Sequence changes in a minibinder against a MoaD/ThiS family protein

Target, a MoaD/ThiS family protein from Nitrososphaerota: MRNMHLTEGDYRKVVVRILGPLREVEERGVMEISVESDMSLLDVLKRLPERLRERVLVNGDIAPDILVLVNNAELSCFESPKNIRVGVEDIREIVLIPVIHGG

Starting binder, 94 residues: NEEIDELKEELKAMKLSPDNQKIKDSAIEILEAAQSGNVGHAEETRSQIYDLILQVAALSRKGKMEPKSVALLFKVLVFLLEYYEDIARRQRRQ

Modelled complex:
Amino acid sequence: MRNMHLTEGDYRKVVVRILGPLREVEERGVMEISVESDMSLLDVLKRLPERLRERVLVNGDIAPDILVLVNNAELSCFESPKNIRVGVEDIREIVLIPVIHGG
Amino acid sequence: NEEIDELKEELKAMKLSPDNQKIKDSAIEILEAAQSGNVGHAEETRSQIYDLILQVAALSRKGKMEPKSVALLFKVLVFLLEYYEDIARRQRRQ
């Protein structure tokens, strides 16, 4: 159990917003996930409910058809998604947007 | 409503290149339609919002838009997407 910072609100909650077709597998448009400050973005996404997690993660990576925003920043604004840490980036909100398939 | 006015004001203060200005203008136009209750074409508007999101993402990936501008545009476009997703869902159920 990683708990170096749990005592004083280091056991933080991240808001996850789910949009578009993802709401077919998770009717809640918004949920909270309890996270630890040393978790990566990928670690956080692994804590999603199973049906949502399987749609969002493919082989341990973010599915190529999911746009991910971290505190309203698109992933390309960071050096590497695997190096985005909850505590370092002060992750408060994640938005998951599936790319619309063309007609 | 007060939230839409705040978003509009933030967008109007944002300075973009002429090509990127069209994205800002489109976002403002959609906000104004939502504010006036002019939401009869919710599915089309939802598709337009997705297209704008993809355009902003592409510009961000190419480094052709300031990170602050990208963040503000996504804030607005996500708000609008949630707004129009709810309207479109209600229209399909009716």
């Amino acid at each position: 159990m990683r708990n170096m910072h749990l005592t004083e609100g280091d056991y933080r909650k991240v808001v996850v917003r789910i949009l578009g077709p993802l709401r077919e597998v998770e009717e809640r448009g918004v949920m909270e996930i309890s996270v630890e400050s040393d978790m990566s973005l990928l670690d956080v996404l692994k804590r999603l409910p199973e049906r949502l997690r399987e749609r969002v993660l493919v082989n341990g990576d973010i599915a190529p058809d999911i746009l991910v925003l971290v505190n309203n920043a698109e992933l390309s604004c960071f050096e590497s998604p695997k190096n985005i840490r909850v505590g370092v980036e002060d992750i408060r909100e994640i938005v998951l947007i599936p790319v619309i398939h063309g007609g | 409503n007060e939230e839409i006015d705040e978003l509009k004001e933030e967008l109007k203060a944002m300075k973009l290149s002429p090509d990127n200005q069209k994205i800002k203008d489109s976002a403002i136009e959609i906000l104004e339609a939502a504010q006036s209750g002019n939401v009869g074409h919710a599915e089309e508007t939802r598709s337009q919002i997705y297209d704008l999101i993809l355009q902003v993402a592409a510009l961000s990936r190419k480094g052709k838009m300031e990170p602050k501008s990208v963040a503000l545009l996504f804030k607005v476009l996500v708000f609008l997407l949630e707004y129009y997703e709810d309207i479109a869902r209600r229209q399909r159920r009716q």

The site on the target centred on hydrophobic strand and loop residues: Leu19, Leu67, Leu69, Val95, Ile97 and Val99. Around them lay the positively charged Arg17 and Arg23, the negatively charged Glu74 and the polar Ser76.

The binder covered this surface with two helices. From helix 3, Tyr50, Ile53, Leu54 and Ala57 met the hydrophobic patch, while Ser60 hydrogen-bonded to target Ser76 and Arg61 formed a salt bridge with target Glu74. From helix 4, Phe74, Val78 and Leu81 also lay on the patch, while Glu82 and Asp86 paired with target Arg17 and Arg23, respectively.

All structures and binding outcomes here are computed predictions, not measurements. Each step started from the best design so far, called the parent sequence, and every change was made in the binder.

Step 1. In the Leu54Tyr + Val78Met variant, predicted binding was weaker than in the parent sequence. On helix 3, Tyr54 kept the leucine's contact with target Val99, reached Ile97 and hydrogen-bonded to the backbone of Pro98. On helix 4, Met78 touched target Leu19 and Val95, as valine had. The added contacts did not explain the decline, and both changes were dropped.

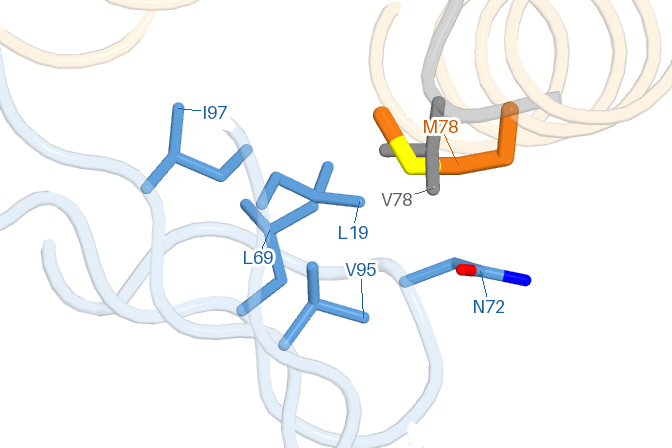
Val78Met near target Leu19, Val95 and Ile97, with the old side chain gray, the new one orange and target residues blue. Only one of the repeated predictions is pictured each time, with dashes for its possible hydrogen bonds; the discussion ignores those that don't recur across predictions.

Step 2. In the model, Tyr50Val + Phe74Trp appeared to leave the binder worse at binding the target. Tyr50 had rested on target Ile97, and Phe74 on target Leu67, Leu69 and Glu74. Removing one ring while enlarging the other may have spoiled the fit, but the variant could not be placed reliably, so its contacts were unknown. The parent sequence stayed.

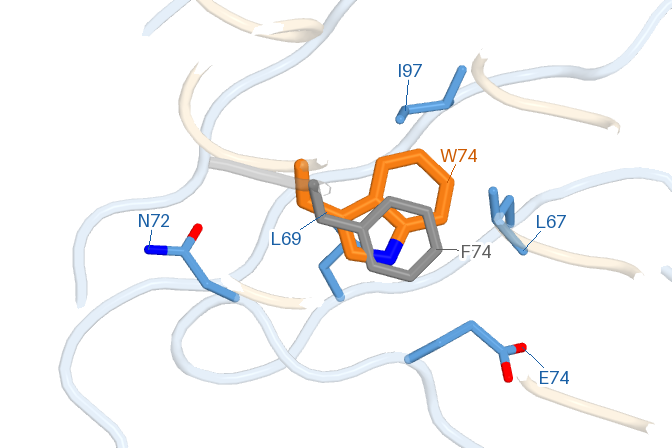
Phe74Trp with target Leu67, Leu69 and Glu74.

Step 3. There was reason to expect that Leu54Val + Phe74Thr + Glu85Thr made binding weaker. Leu54 had touched target Val99, Phe74 had covered target Leu67 and Leu69, and Glu85 on helix 4 had only grazed target Gly20. No dependable pose emerged. Valine and threonine are smaller and branch close to the backbone, so poorer packing or less stable helices were plausible causes. None was kept.

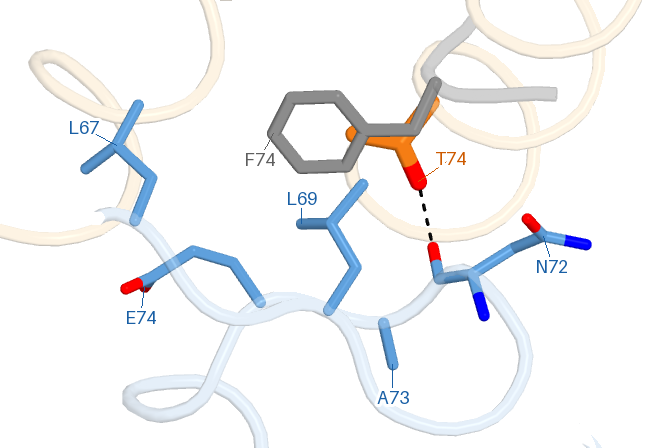
Phe74Thr with target Leu67, Leu69 and Glu74.

Step 4. With Tyr50Ile + Ser60Leu, the binder was predicted to bind less avidly. Ile50 failed to hold the tyrosine's contact with target Ile97, and Leu60 lay against target Ser76 in place of a hydrogen bond. The binder shifted, and both Arg61 and Phe74 lost their interactions with target Glu74. These more distant losses may have contributed, and the pair was discarded.

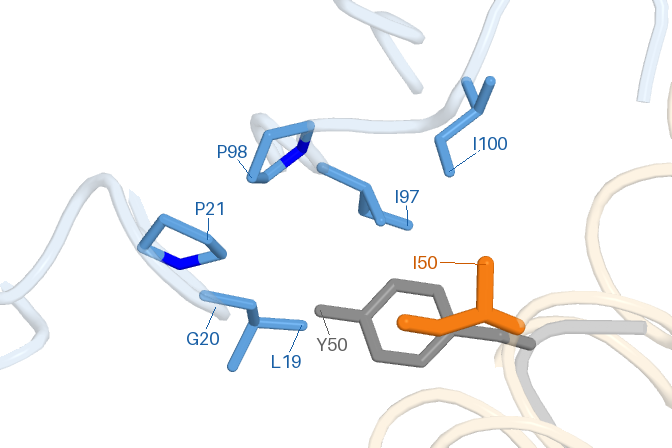
Tyr50Ile with target Pro21, Ile97 and Pro98.

Step 5. In the Arg61Asn + Glu82Tyr variant, the modelled bond with the target was far weaker than in the parent sequence. Each change removed a charge from a salt bridge, Arg61's with target Glu74 and Glu82's with target Arg17. Lost charge pairing was a likely cause, although the new pose was uncertain and neither change was tested alone. Both were rejected.

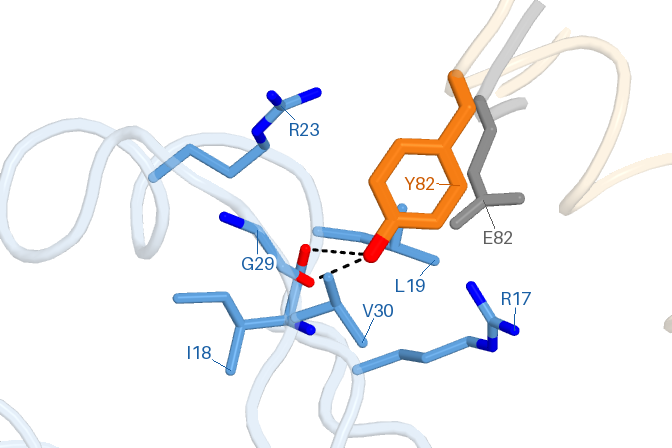
Glu82Tyr with target Arg17, Leu19 and Arg23.

Step 6. In the model, Glu66Ala + Ala71Met appeared to leave binding no better or worse. Binder loop position 66 had no lasting target contact in either form. On helix 4, Ala71 had just brushed target Asn72, whereas the longer methionine settled against Asn72 and Ala73. The extra reach brought no evident gain in this pairing, so the parent sequence stood.

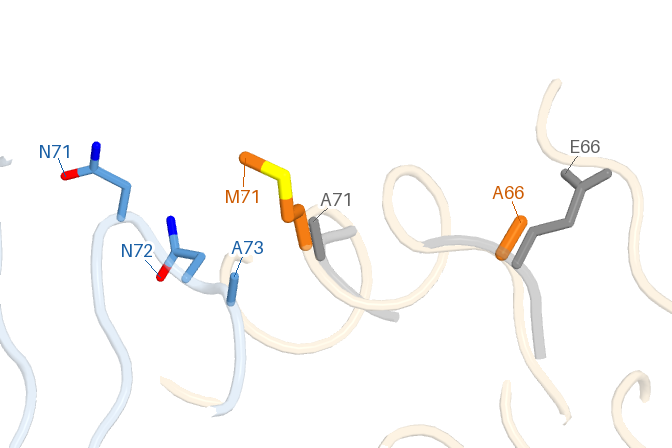
Ala71Met and Glu66Ala with target Asn71, Asn72 and Ala73.

Step 7. There was reason to expect that Val70Thr + Gln91Arg made binding far stronger. Both sat on helix 4: residue 70 grazed target Asn72 before and after, and residue 91 had no stable partner on the target. Elsewhere, Phe74 gained a contact with target Asn72, and Ser60 lost its hydrogen bond to target Ser76. These small differences did not account for so large a gain. The variant became the parent sequence.

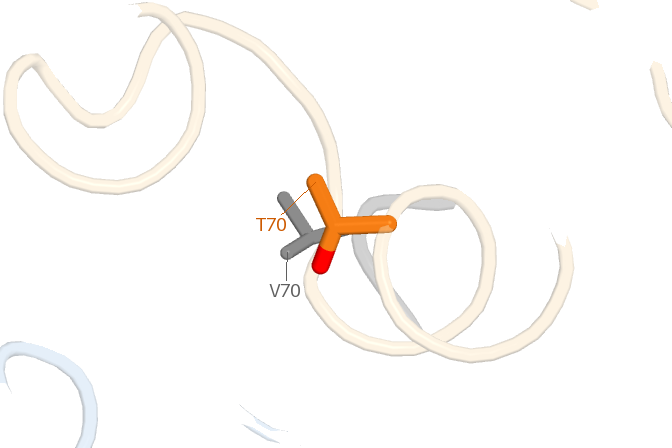
Val70Thr, with no target residue near enough to be drawn.

Step 8. With Tyr50Phe + Val78Asn, the binder was predicted to bind far less avidly. Phe50 retained target Ile97 and added Pro21, but Asn78 touched only target Leu19, giving up Val95. Phe74 also left target Asn72, and Glu85 lost a hydrogen bond it now made to the backbone of target Gly20. Burying a polar amide among hydrophobic residues was a plausible cost, though the missing tyrosine hydroxyl could also have mattered. Neither change was kept.

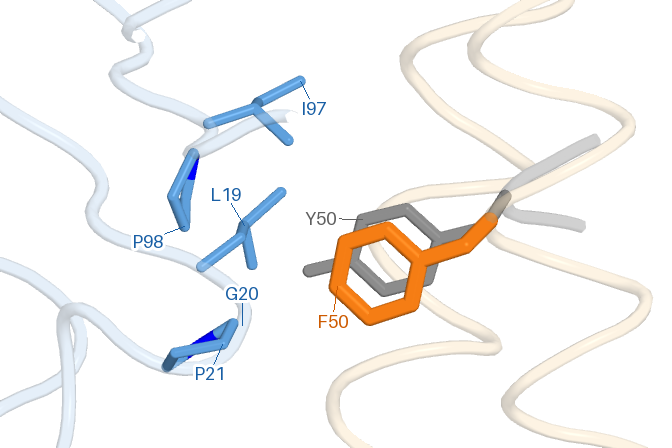
Tyr50Phe with target Pro21, Ile97 and Pro98.

Step 9. In the Ile53Val + Phe74Val + Leu81Glu variant, computed binding was far weaker than in the parent sequence. Val53 kept target Ile97 and added Leu19, while Val74 held only target Leu69, losing Asn72 and Glu74. Glu81 exchanged packing against target Leu19 for a salt bridge to Arg23. The binder moved, pulling Tyr50 off target Ile97 and Val78 off target Val95. The new charge pair apparently could not repay the disrupted packing, and the variant was dropped.

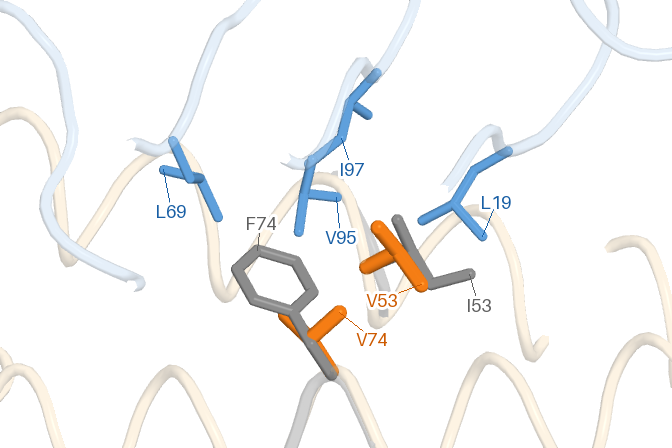
Phe74Val and Ile53Val with target Leu19, Leu69 and Ile97, the old binder overlaid on the new pose.

Step 10. In the model, Tyr50Gly + Glu85Gln appeared to leave the binder far worse at binding. Glycine had no side chain to cover target Ile97 and may also have loosened helix 3. Gln85 preserved the hydrogen bond to target Gly20 but lost the contact with Leu19 and the salt bridge to Arg23, which binder Glu82 took up. Either change could have been responsible, and both were discarded.

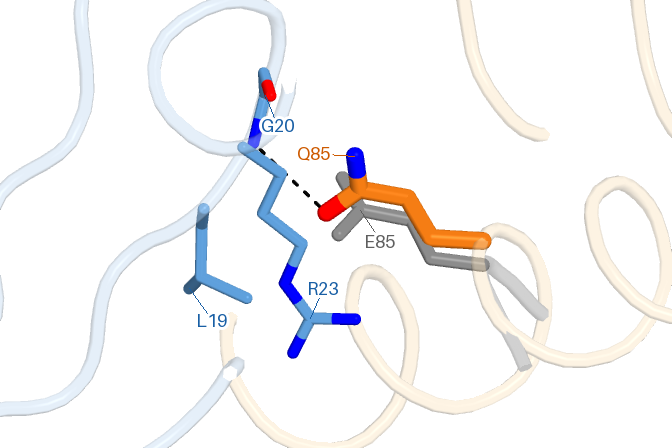
Glu85Gln with target Leu19, Gly20 and Arg23.

Step 11. There was reason to expect that Gly63Lys + Ala71Met made binding stronger. Gly63, in a binder loop, had made no persistent contact, but lysine reached far enough to hydrogen-bond to the backbone of target Ser76. Met71 again lay against target Asn72 and Ala73. The neutral result in step 6 hinted that lysine mattered more, although that step had a different parent sequence and companion change. Both changes were carried forward.

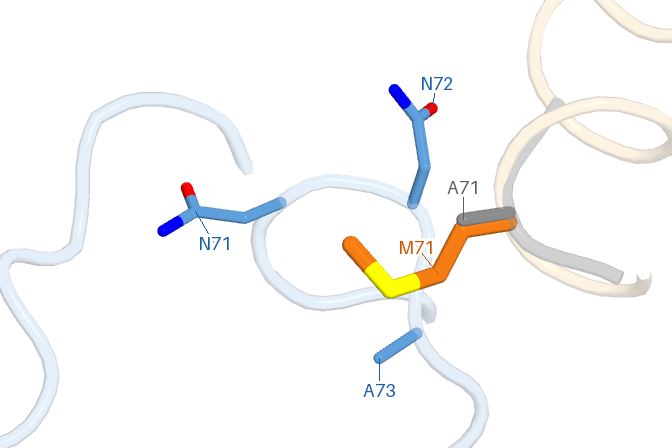
Ala71Met with target Asn71, Asn72 and Ala73.

Step 12. With Arg61Gln + Glu85Phe, the binder was expected to bind far less avidly. Arg61 had both rested against target Glu74 and paired with its charge, whereas glutamine only skimmed Glu74 and Leu67. Phe85 could make neither the hydrogen bond to target Gly20 nor the salt bridge to Arg23. As in step 5, removing charged partners on both helices seemed costly, and the parent sequence stayed.

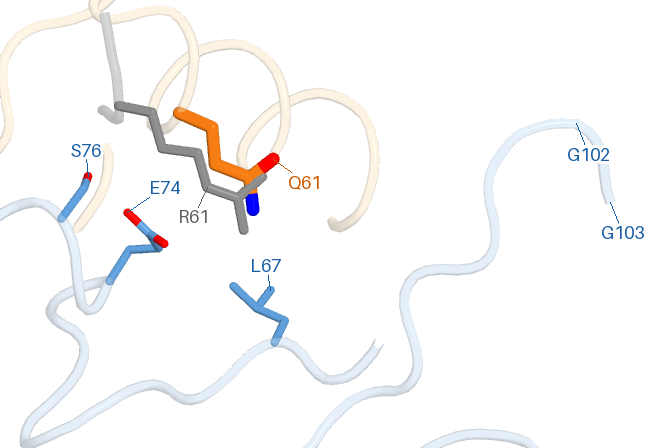
Arg61Gln with target Leu67, Glu74 and Ser76.

Step 13. In the Met14Leu + Ala57Val + Ser60Val variant, predicted binding was stronger than in the parent sequence. Binder loop residue 14 stayed out of the interface. On helix 3, Val57 kept target Leu67 and added Glu74, and Val60 pressed against that same glutamate, which serine had only brushed. Binder Pro67 gained target Cys77, while Ile53 lost target Ile97 and Val78 lost target Leu19. The valines may have filled spare room around target Glu74. All three changes entered the parent sequence.

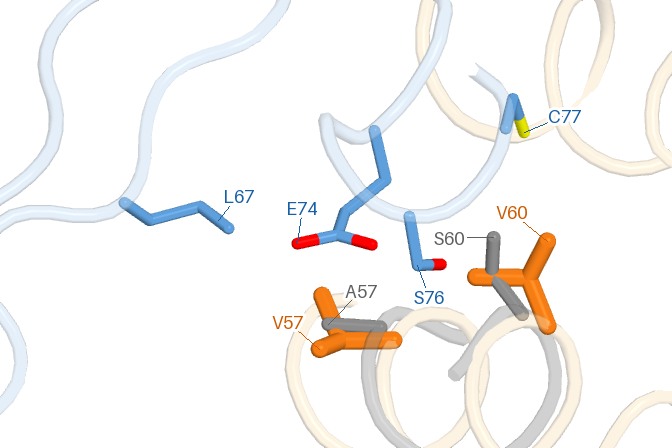
Ser60Val and Ala57Val with target Leu67, Glu74, Ser76 and Cys77.

Step 14. In the model, Ile28Leu + Glu29Arg appeared to leave the binder no better or worse at binding. Both positions lay on helix 2 and had no regular contact with the target before or after, which probably explained why even a charge reversal was tolerated. The changes were not retained.

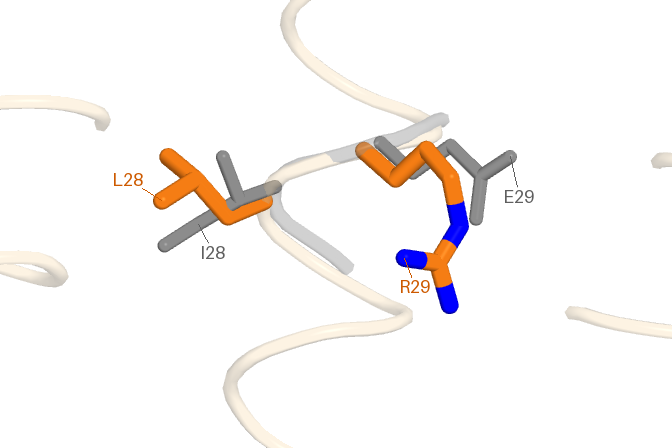
Ile28Leu and Glu29Arg, with no target residue near enough to be drawn.

Step 15. There was reason to expect that Val60Ile + Glu82Arg made binding far weaker. Ile60 lost the valine's contact with target Glu74, and Arg82 lost the glutamate's contacts with target Arg17 and Leu19. The binder shifted: Tyr50 found new partners, but Pro67 and Met71 came away from the target. Repulsion between Arg82 and target Arg17 was a likely cause, though the bulkier isoleucine could have contributed. The variant was rejected.

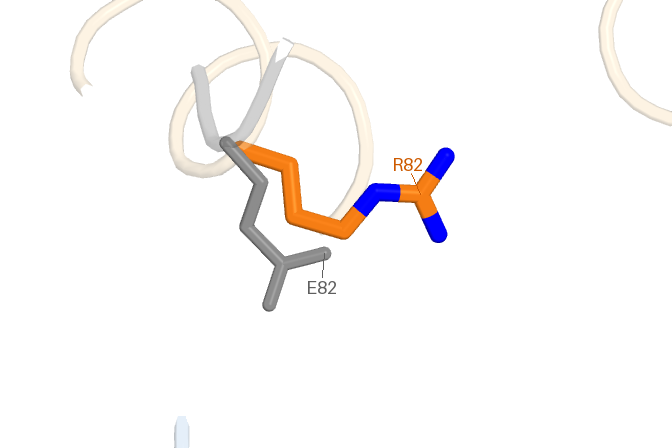
Glu82Arg, with the old binder overlaid on the new pose and no target residue near enough to be drawn.

Step 16. With Phe74Trp + Asp86Glu, the prediction was that the binder might well bind less avidly. Trp74 added target Leu67 and Asn72 to the phenylalanine's contacts, but Tyr50 left target Ile97, and Val57 and Val60 left target Glu74. Glu86, though still negative, lost the salt bridge to target Arg23. The larger ring may have propped helix 3 away, or the longer acid may have fitted poorly. Neither was kept.

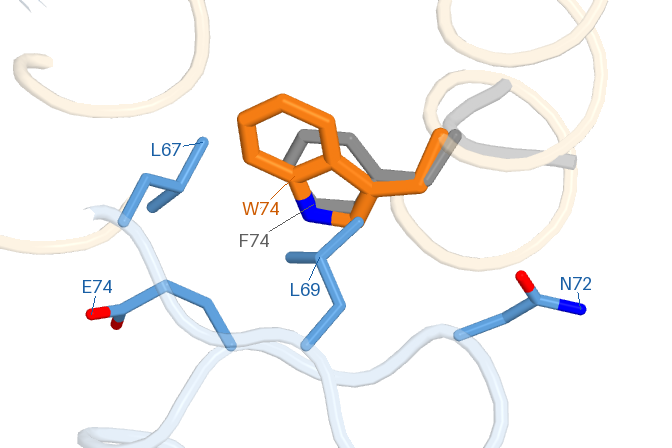
Phe74Trp with target Leu67, Leu69, Asn72 and Glu74.

Step 17. In the Gln48Gly + Leu54Gly variant, modelled binding was about as strong as in the parent sequence. On helix 3, residue 48 did not engage the target in either form, and Gly54 gave up the leucine's contact with target Val99. That contact therefore seemed dispensable in this background. The parent sequence was left unchanged.

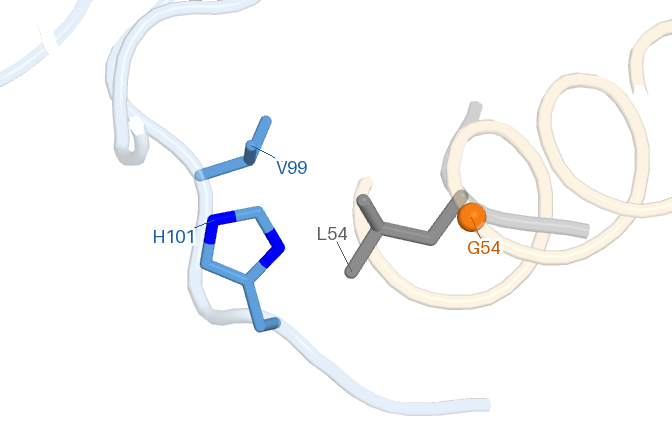
Leu54Gly with target Val99 and His101.

The best design was the one from step 13, carrying Met14Leu + Ala57Val + Ser60Val + Gly63Lys + Val70Thr + Ala71Met + Gln91Arg. It was predicted to bind far better than the starting binder, and its interface was modelled with confidence.

Final binder: NEEIDELKEELKALKLSPDNQKIKDSAIEILEAAQSGNVGHAEETRSQIYDLILQVVALVRKKKMEPKSTMLLFKVLVFLLEYYEDIARRRRRQ

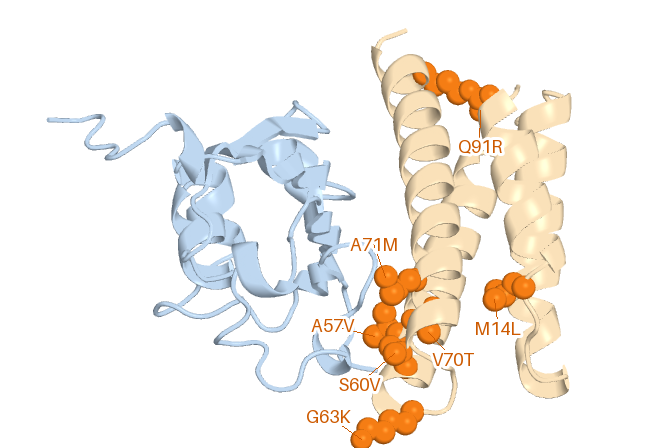
The whole final complex, with the target pale blue, the binder pale orange and side chains that differ from the start as orange spheres.

Against this target, the predictions favored a hydrophobic centre bordered by matching charges. In the centre, the binder placed aromatic Tyr50 on target Ile97 and Phe74 on target Leu69 and Glu74, with aliphatic Val78 and Leu81 on target Val95 and Leu19. At the borders, the predictions favored positive Arg61 opposite target Glu74, and acidic Glu82, Glu85 and Asp86 facing target Arg17, the Gly20 backbone and Arg23, respectively.

Predicted gains came with compact valines at binder positions 57 and 60, with Lys63 and Met71 together, and above all with Thr70 and Arg91, for reasons the contacts left unclear. Because changes always came in groups, each single-position preference remained an inference. The predictions disfavored variants that replaced Tyr50, shrank or enlarged Phe74, put polar groups at binder positions 78 or 81, or removed or reversed the border charges. Extra contacts at one residue were a poor guide when the rest of the interface loosened.